Student: How does a binder grip a surface where greasy tryptophan, leucine and valine side chains lie among acids, amides and hydroxyls? That is the problem at this site on TusB, a sulfur transfer complex subunit from Pasteurellaceae.

The target sequence is: MLYTFAHASYDLVSFEQYIQAASPDDALLFWQDGVWALIKYADKLKDCCGKIYVLQQDLAARNLCLDHLSPYLAISELALSEWVTLTERYFPQFAR

The starting design, an 82-residue minibinder, is: GLSGSERAAREELATRFARIFARINVANADPRGRVDPDRDRYWRKNAIALAREEGIPDPEEFARRFLERSLELLAELRRARQ

Folding the sequences together gives this model.
């Protein structure tokens, strides 16, 4: 499964349910304004079993850097070509 | 100029990206089927950025072709679901 997060904020109960639904075989992709949600909910994401991805250009467009998170949260920053490959690998896809 | 295999690889990338656009947007379509110009603007920006990443010489033309192909594929997928 690929779960995509495009919104800057979510209802906290809903967000916790979304990350609890992810298995180790699932991917979570934060893109568009969802890059803000990645930063906002980083402490909750420590318990996520799914692989965490972010579209690098959406961080750059907002002048955001994730270096402060890398010591304790594994996040893969994707170039667009890598994002293409990711979305071909994971099926089905759900927008959250 | 580009070799035949290089041209084929660039065409394949454009097609792969257009299929992703269509799959995502048919799955996430507004039930009312409204046009979303913010969606098209964001995906056009992504196509330009992808072309620059891959060294494609005319990123604006790549993005134009991508968006035309993407909207054709989206329309095809929507008709197949009726």

Tutor: In general, it has to cover nonpolar surface while leaving polar groups a partner or access to water. Here the binder's first and second helices face the target. Every structure and outcome we discuss is computed, and none is measured.

Student: Binder W43, in helix 2, lies against target W31 and W83. Would you rate W43L as positive, negative or null for affinity?

Tutor: Strongly negative, by prediction, compared with the start. The variant has no reliable bound arrangement to inspect, but leucine probably covers those tryptophans much less well than a broad aromatic ring.

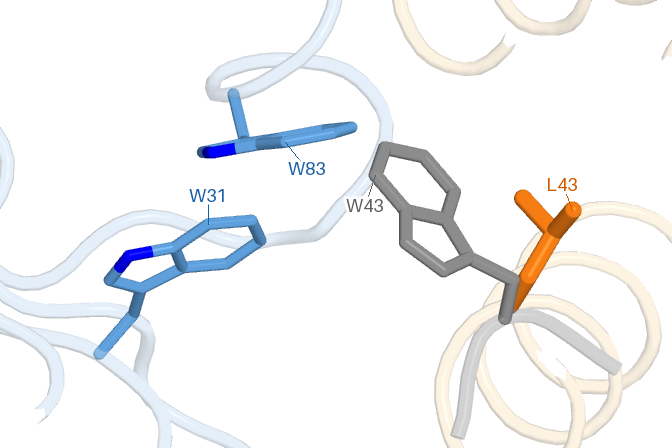
W43L is laid onto the earlier pose near target W31 and W83, with the old side chain gray, the new one orange and target residues blue. In every panel, a dashed line is a polar contact in that particular model; the text goes by what most predictions agree on, which may be fewer bonds.

Student: Binder E53, in helix 2, touches target L80 and hydrogen-bonds to S81 and to the backbone of both. Before I order E53W, does it hurt binding?

Tutor: Yes, predicted binding suffers badly, and the binder's placement becomes uncertain. Tryptophan presumably cannot replace a carboxylate as a hydrogen-bond acceptor.

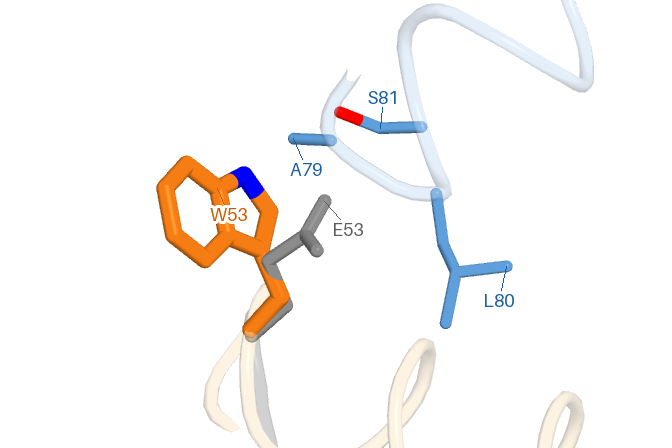
E53W is laid onto the earlier pose near target A79, L80 and S81.

Student: Consider L50F, in helix 2, where the binder's leucine rests on target L80 and S81. Does it raise, lower or preserve binding?

Tutor: It lowers predicted binding sharply. No dependable contacts emerge, so I can only infer that the larger, rigid ring fits this spot poorly.

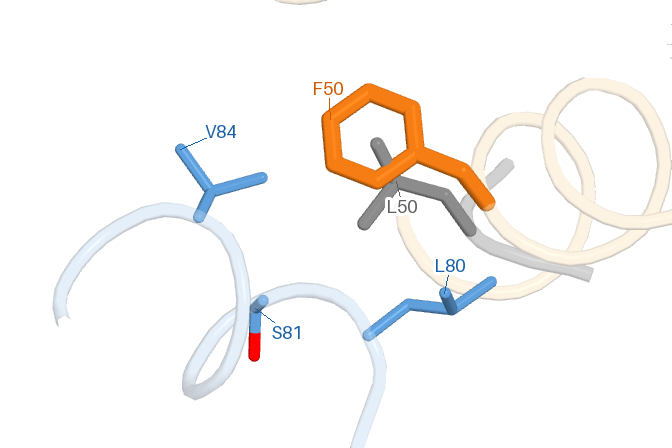
L50F is shown with target L80, S81 and V84.

Student: Binder R16, in helix 1, lies against target V84 and E88 and forms a salt bridge with the latter. How would you characterise R16M?

Tutor: Unfavourable: modelled binding suffers, and the complex is poorly defined. Methionine is long enough to pack, but it has no charge to pair with E88, which may be the cost.

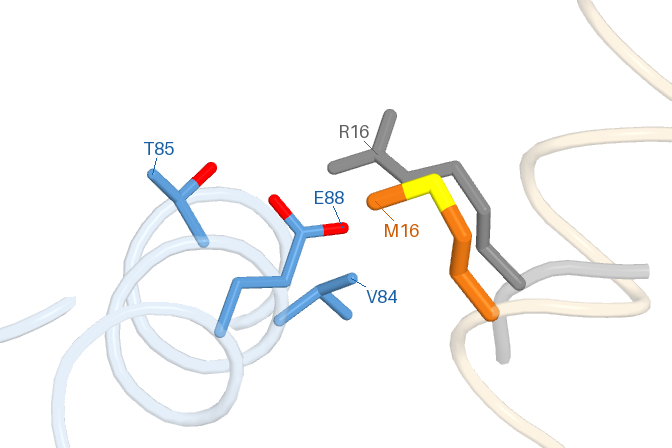
R16M is shown with target V84, T85 and E88.

Student: What would you expect from E53L, replacing the glutamate that bonds to target L80 and S81?

Tutor: I would expect much weaker binding. The binder finds no convincing position. Leucine could in principle pack with L80, but that seems a poor exchange for hydrogen bonds.

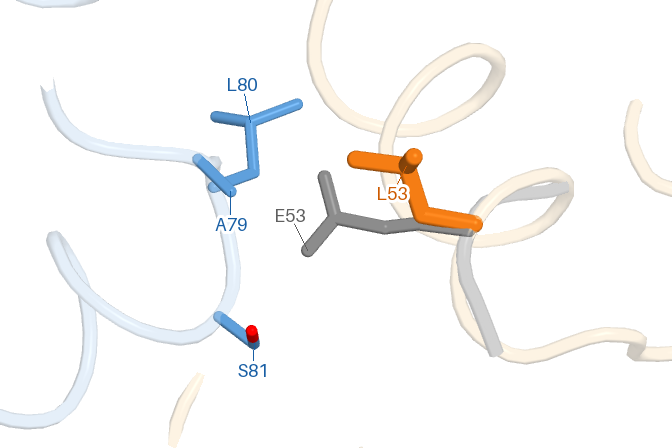
E53L is laid onto the earlier pose beside target A79, L80 and S81.

Student: Is E53G, which removes that side chain from beside target L80 and S81, harmful or helpful?

Tutor: Very harmful in the prediction, again with no trustworthy geometry. Glycine cannot crowd anything, so bulk alone does not explain this position. Lost hydrogen bonding is the likely common cause.

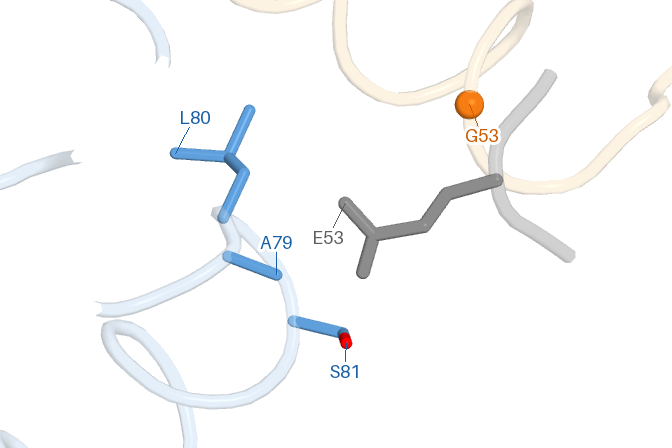
E53G is shown with target A79, L80 and S81.

Student: How do you rate R16S, replacing the arginine that reaches target V84 and E88?

Tutor: Strongly negative for predicted affinity, with the docking left unclear. Serine gives up both charge and length, perhaps explaining why it costs more than methionine.

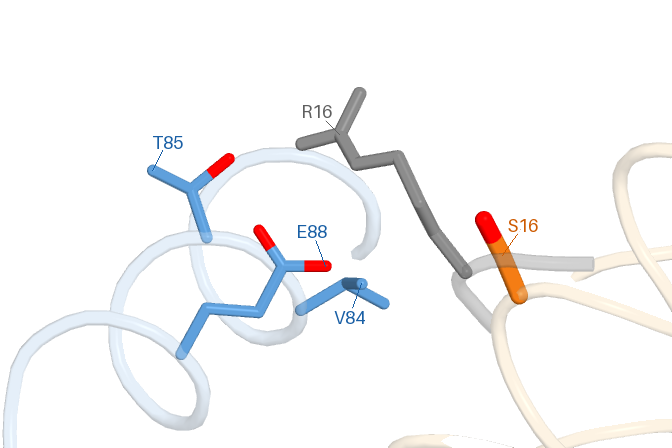
R16S is shown with target V84, T85 and E88.

Student: Binder Y42, in helix 2, nestles against target W31, Q32 and D58 and hydrogen-bonds to D58. Does Y42R hurt?

Tutor: Yes, computed binding suffers greatly, and no credible interface appears. Arginine might seem a natural partner for aspartate, but the site probably needs the ring's packing along with a hydrogen-bond donor.

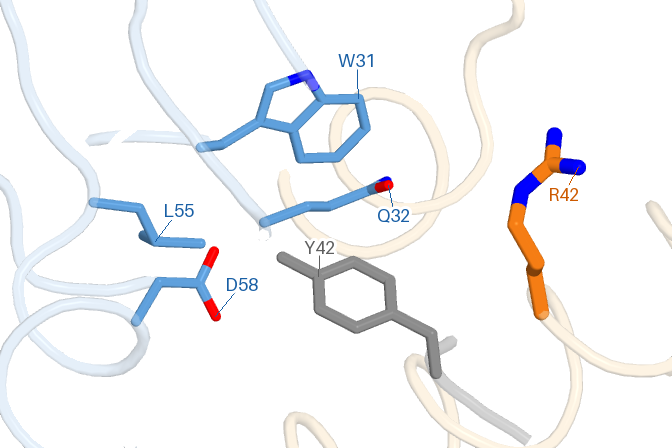
Y42R is laid onto the earlier pose near target W31, Q32, L55 and D58.

Student: Consider L50P, at the leucine touching target L80 and S81. Which way does binding go?

Tutor: Far down, by prediction, without a settled binding mode. Proline lacks the backbone NH a helix uses, so it may distort helix 2 as well as lose the leucine's packing.

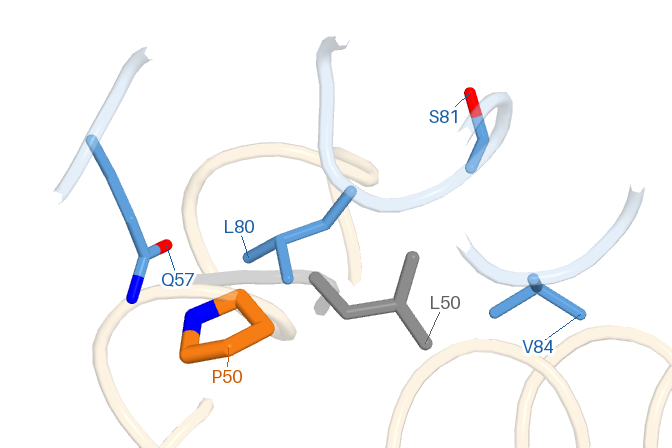
L50P is laid onto the earlier pose near target Q57, L80, S81 and V84.

Student: Characterise R16E, which reverses the charge of the residue paired with target E88.

Tutor: Very unfavourable for predicted binding. The contacts are uncertain, but an attraction to E88 has plausibly become a repulsion.

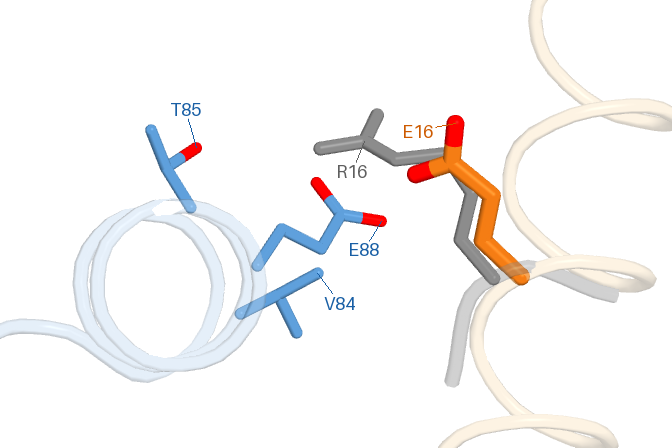
R16E is laid onto the earlier pose near target V84, T85 and E88.

Student: What would you expect from E53A, trimming the glutamate at target L80 and S81 to a methyl group?

Tutor: Weaker predicted binding, with no well-defined complex. The loss is milder than with tryptophan, leucine or glycine, perhaps because alanine is both small and good for a helix. It still cannot supply the hydrogen bonds, and the start remains the running best.

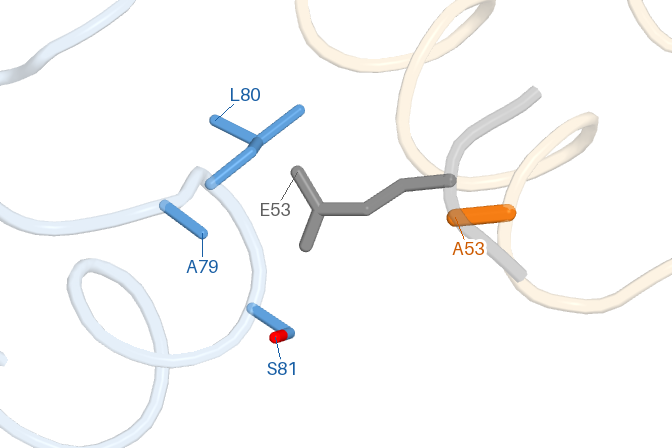
E53A is shown with target A79, L80 and S81.

Student: Binder R39, in helix 2, makes no lasting contact with the target. Is R39Q harmful or helpful?

Tutor: Helpful, the prediction says, and this variant becomes the running best. Q39 hydrogen-bonds to target Q32. Its shorter, neutral side chain can both donate and accept, which probably suits an amide partner.

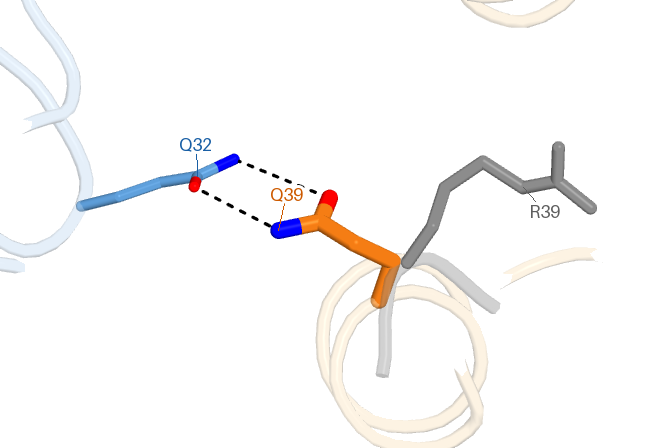
R39Q is shown with target Q32.

Student: With Q39 kept, rate N46Y. This helix 2 asparagine hydrogen-bonds to target Q57 and touches L80.

Tutor: Negative for predicted affinity, so N46 stays. The tyrosine reaches target W31, Q32, L55, D58, L80 and W83 and hydrogen-bonds to D58. However, the binder shifts, the Q57 bond goes, and binder Y42 loses its packing with W31 and D58 and its bond to D58. The new ring seems to compete with Y42 for the same partners.

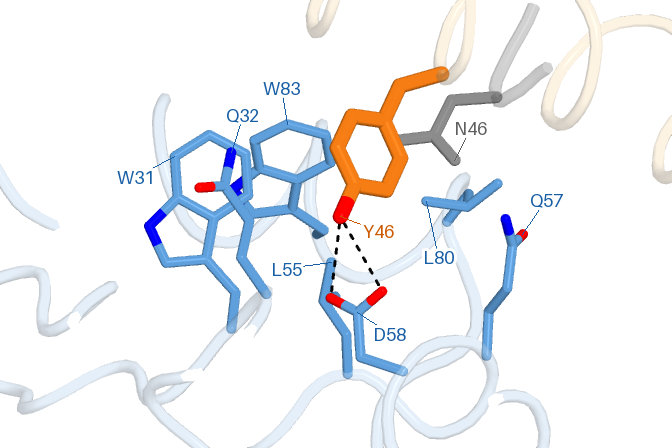
N46Y is shown with target W31, Q32, L55, Q57, D58, L80 and W83.

Student: In the running best, binder I24 in helix 1 sits against target W31 and W83. Before I order I24E, does it hurt binding?

Tutor: No, it is predicted to help greatly, and it joins Q39 in the running best. E24 hydrogen-bonds to target T4 and Q93 and packs against T4 and W31. Binder R23 also gains contact with Q93, while binder F17 loses contact with V84. Glutamate probably suits this boundary because its methylene groups can lie along a ring while its carboxylate reaches polar partners that isoleucine cannot use.

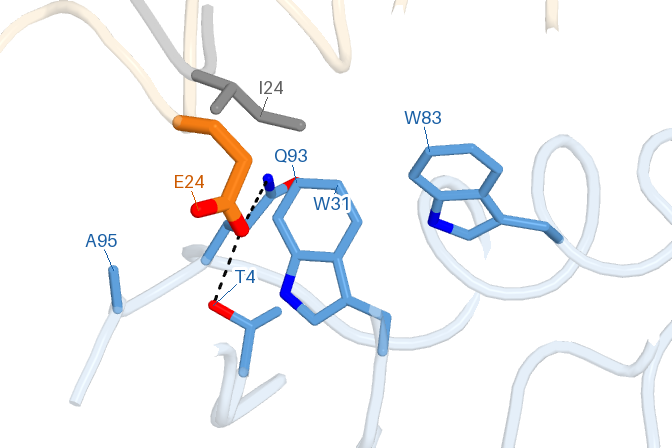
I24E is shown with target T4, W31, W83, Q93 and A95.

Student: Consider I20V on that background. This helix 1 isoleucine touches target W83, V84 and T87. Does the mutation raise, lower or preserve binding?

Tutor: It raises predicted binding and is carried into the running best. Valine touches the same residues, while binder R16 stops packing against target E88 but keeps the salt bridge. These contacts do not explain the gain.

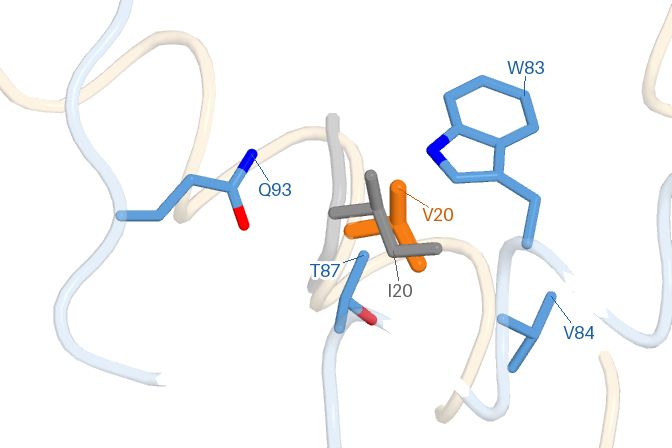
I20V is shown with target W83, V84, T87 and Q93.

Student: Binder W43 still rests on target W31 and W83. Is W43F harmful or helpful to the complex?

Tutor: Harmful, by prediction, so W43 stays. Phenylalanine meets the same tryptophans, and binder Y42 gains contact with W83. The smaller ring probably fills the space less fully. Leucine's larger loss, though on a different background, fits a preference for a broad aromatic face.

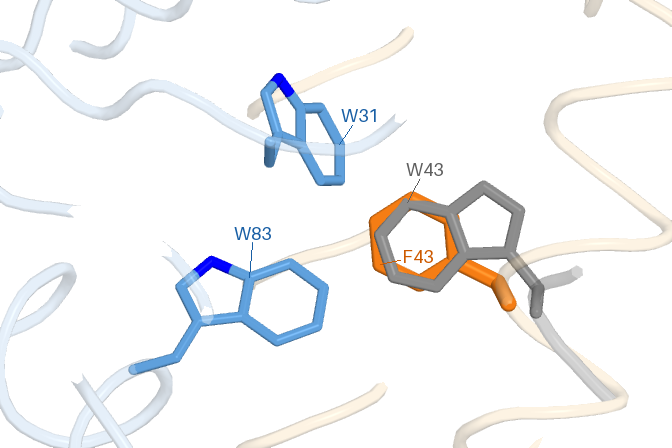
W43F is shown with target W31 and W83.

Student: Which design comes out best overall?

Tutor: The one combining I20V, I24E and R39Q. It is predicted to bind far better than the start, and its interface is modelled with confidence.

Its sequence is: GLSGSERAAREELATRFARVFARENVANADPRGRVDPDQDRYWRKNAIALAREEGIPDPEEFARRFLERSLELLAELRRARQ

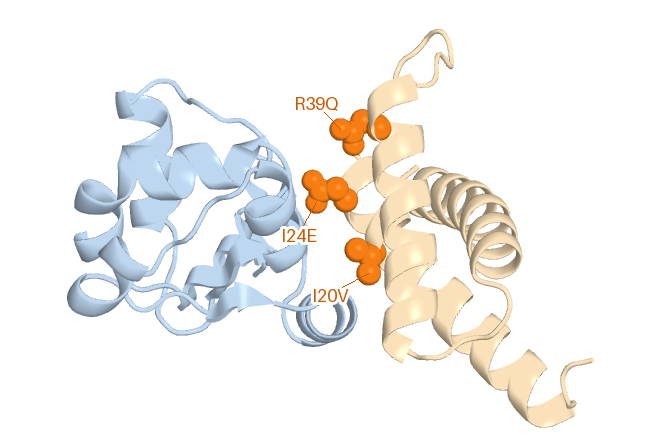
The whole final complex has the target in pale blue and the binder in pale orange, with the side chains changed by I20V, I24E and R39Q as orange spheres.

Student: So what does this target want from a binder?

Tutor: The predictions favour a fitted nonpolar centre. Binder W43 supplies a broad ring against target W31 and W83, and binder Y42 combines ring packing with a hydrogen bond to target D58. Valine is preferred to isoleucine at binder position 20, and leucine to phenylalanine or proline at 50. Binder F17 covers target W83 and V84 in the final model, although no variant tests it.

Around that centre, they favour matched polar partners: arginine at binder position 16 for target E88, glutamate at 24 for T4 and Q93, glutamine at 39 for Q32, and glutamate at 53 for S81 and the backbone of L80 and S81. They argue against removing the charges at binder positions 16 and 53, shrinking the ring at 43, trading the ring at 42 for arginine, or putting a tyrosine at 46, where it appears to take over its neighbour's contacts.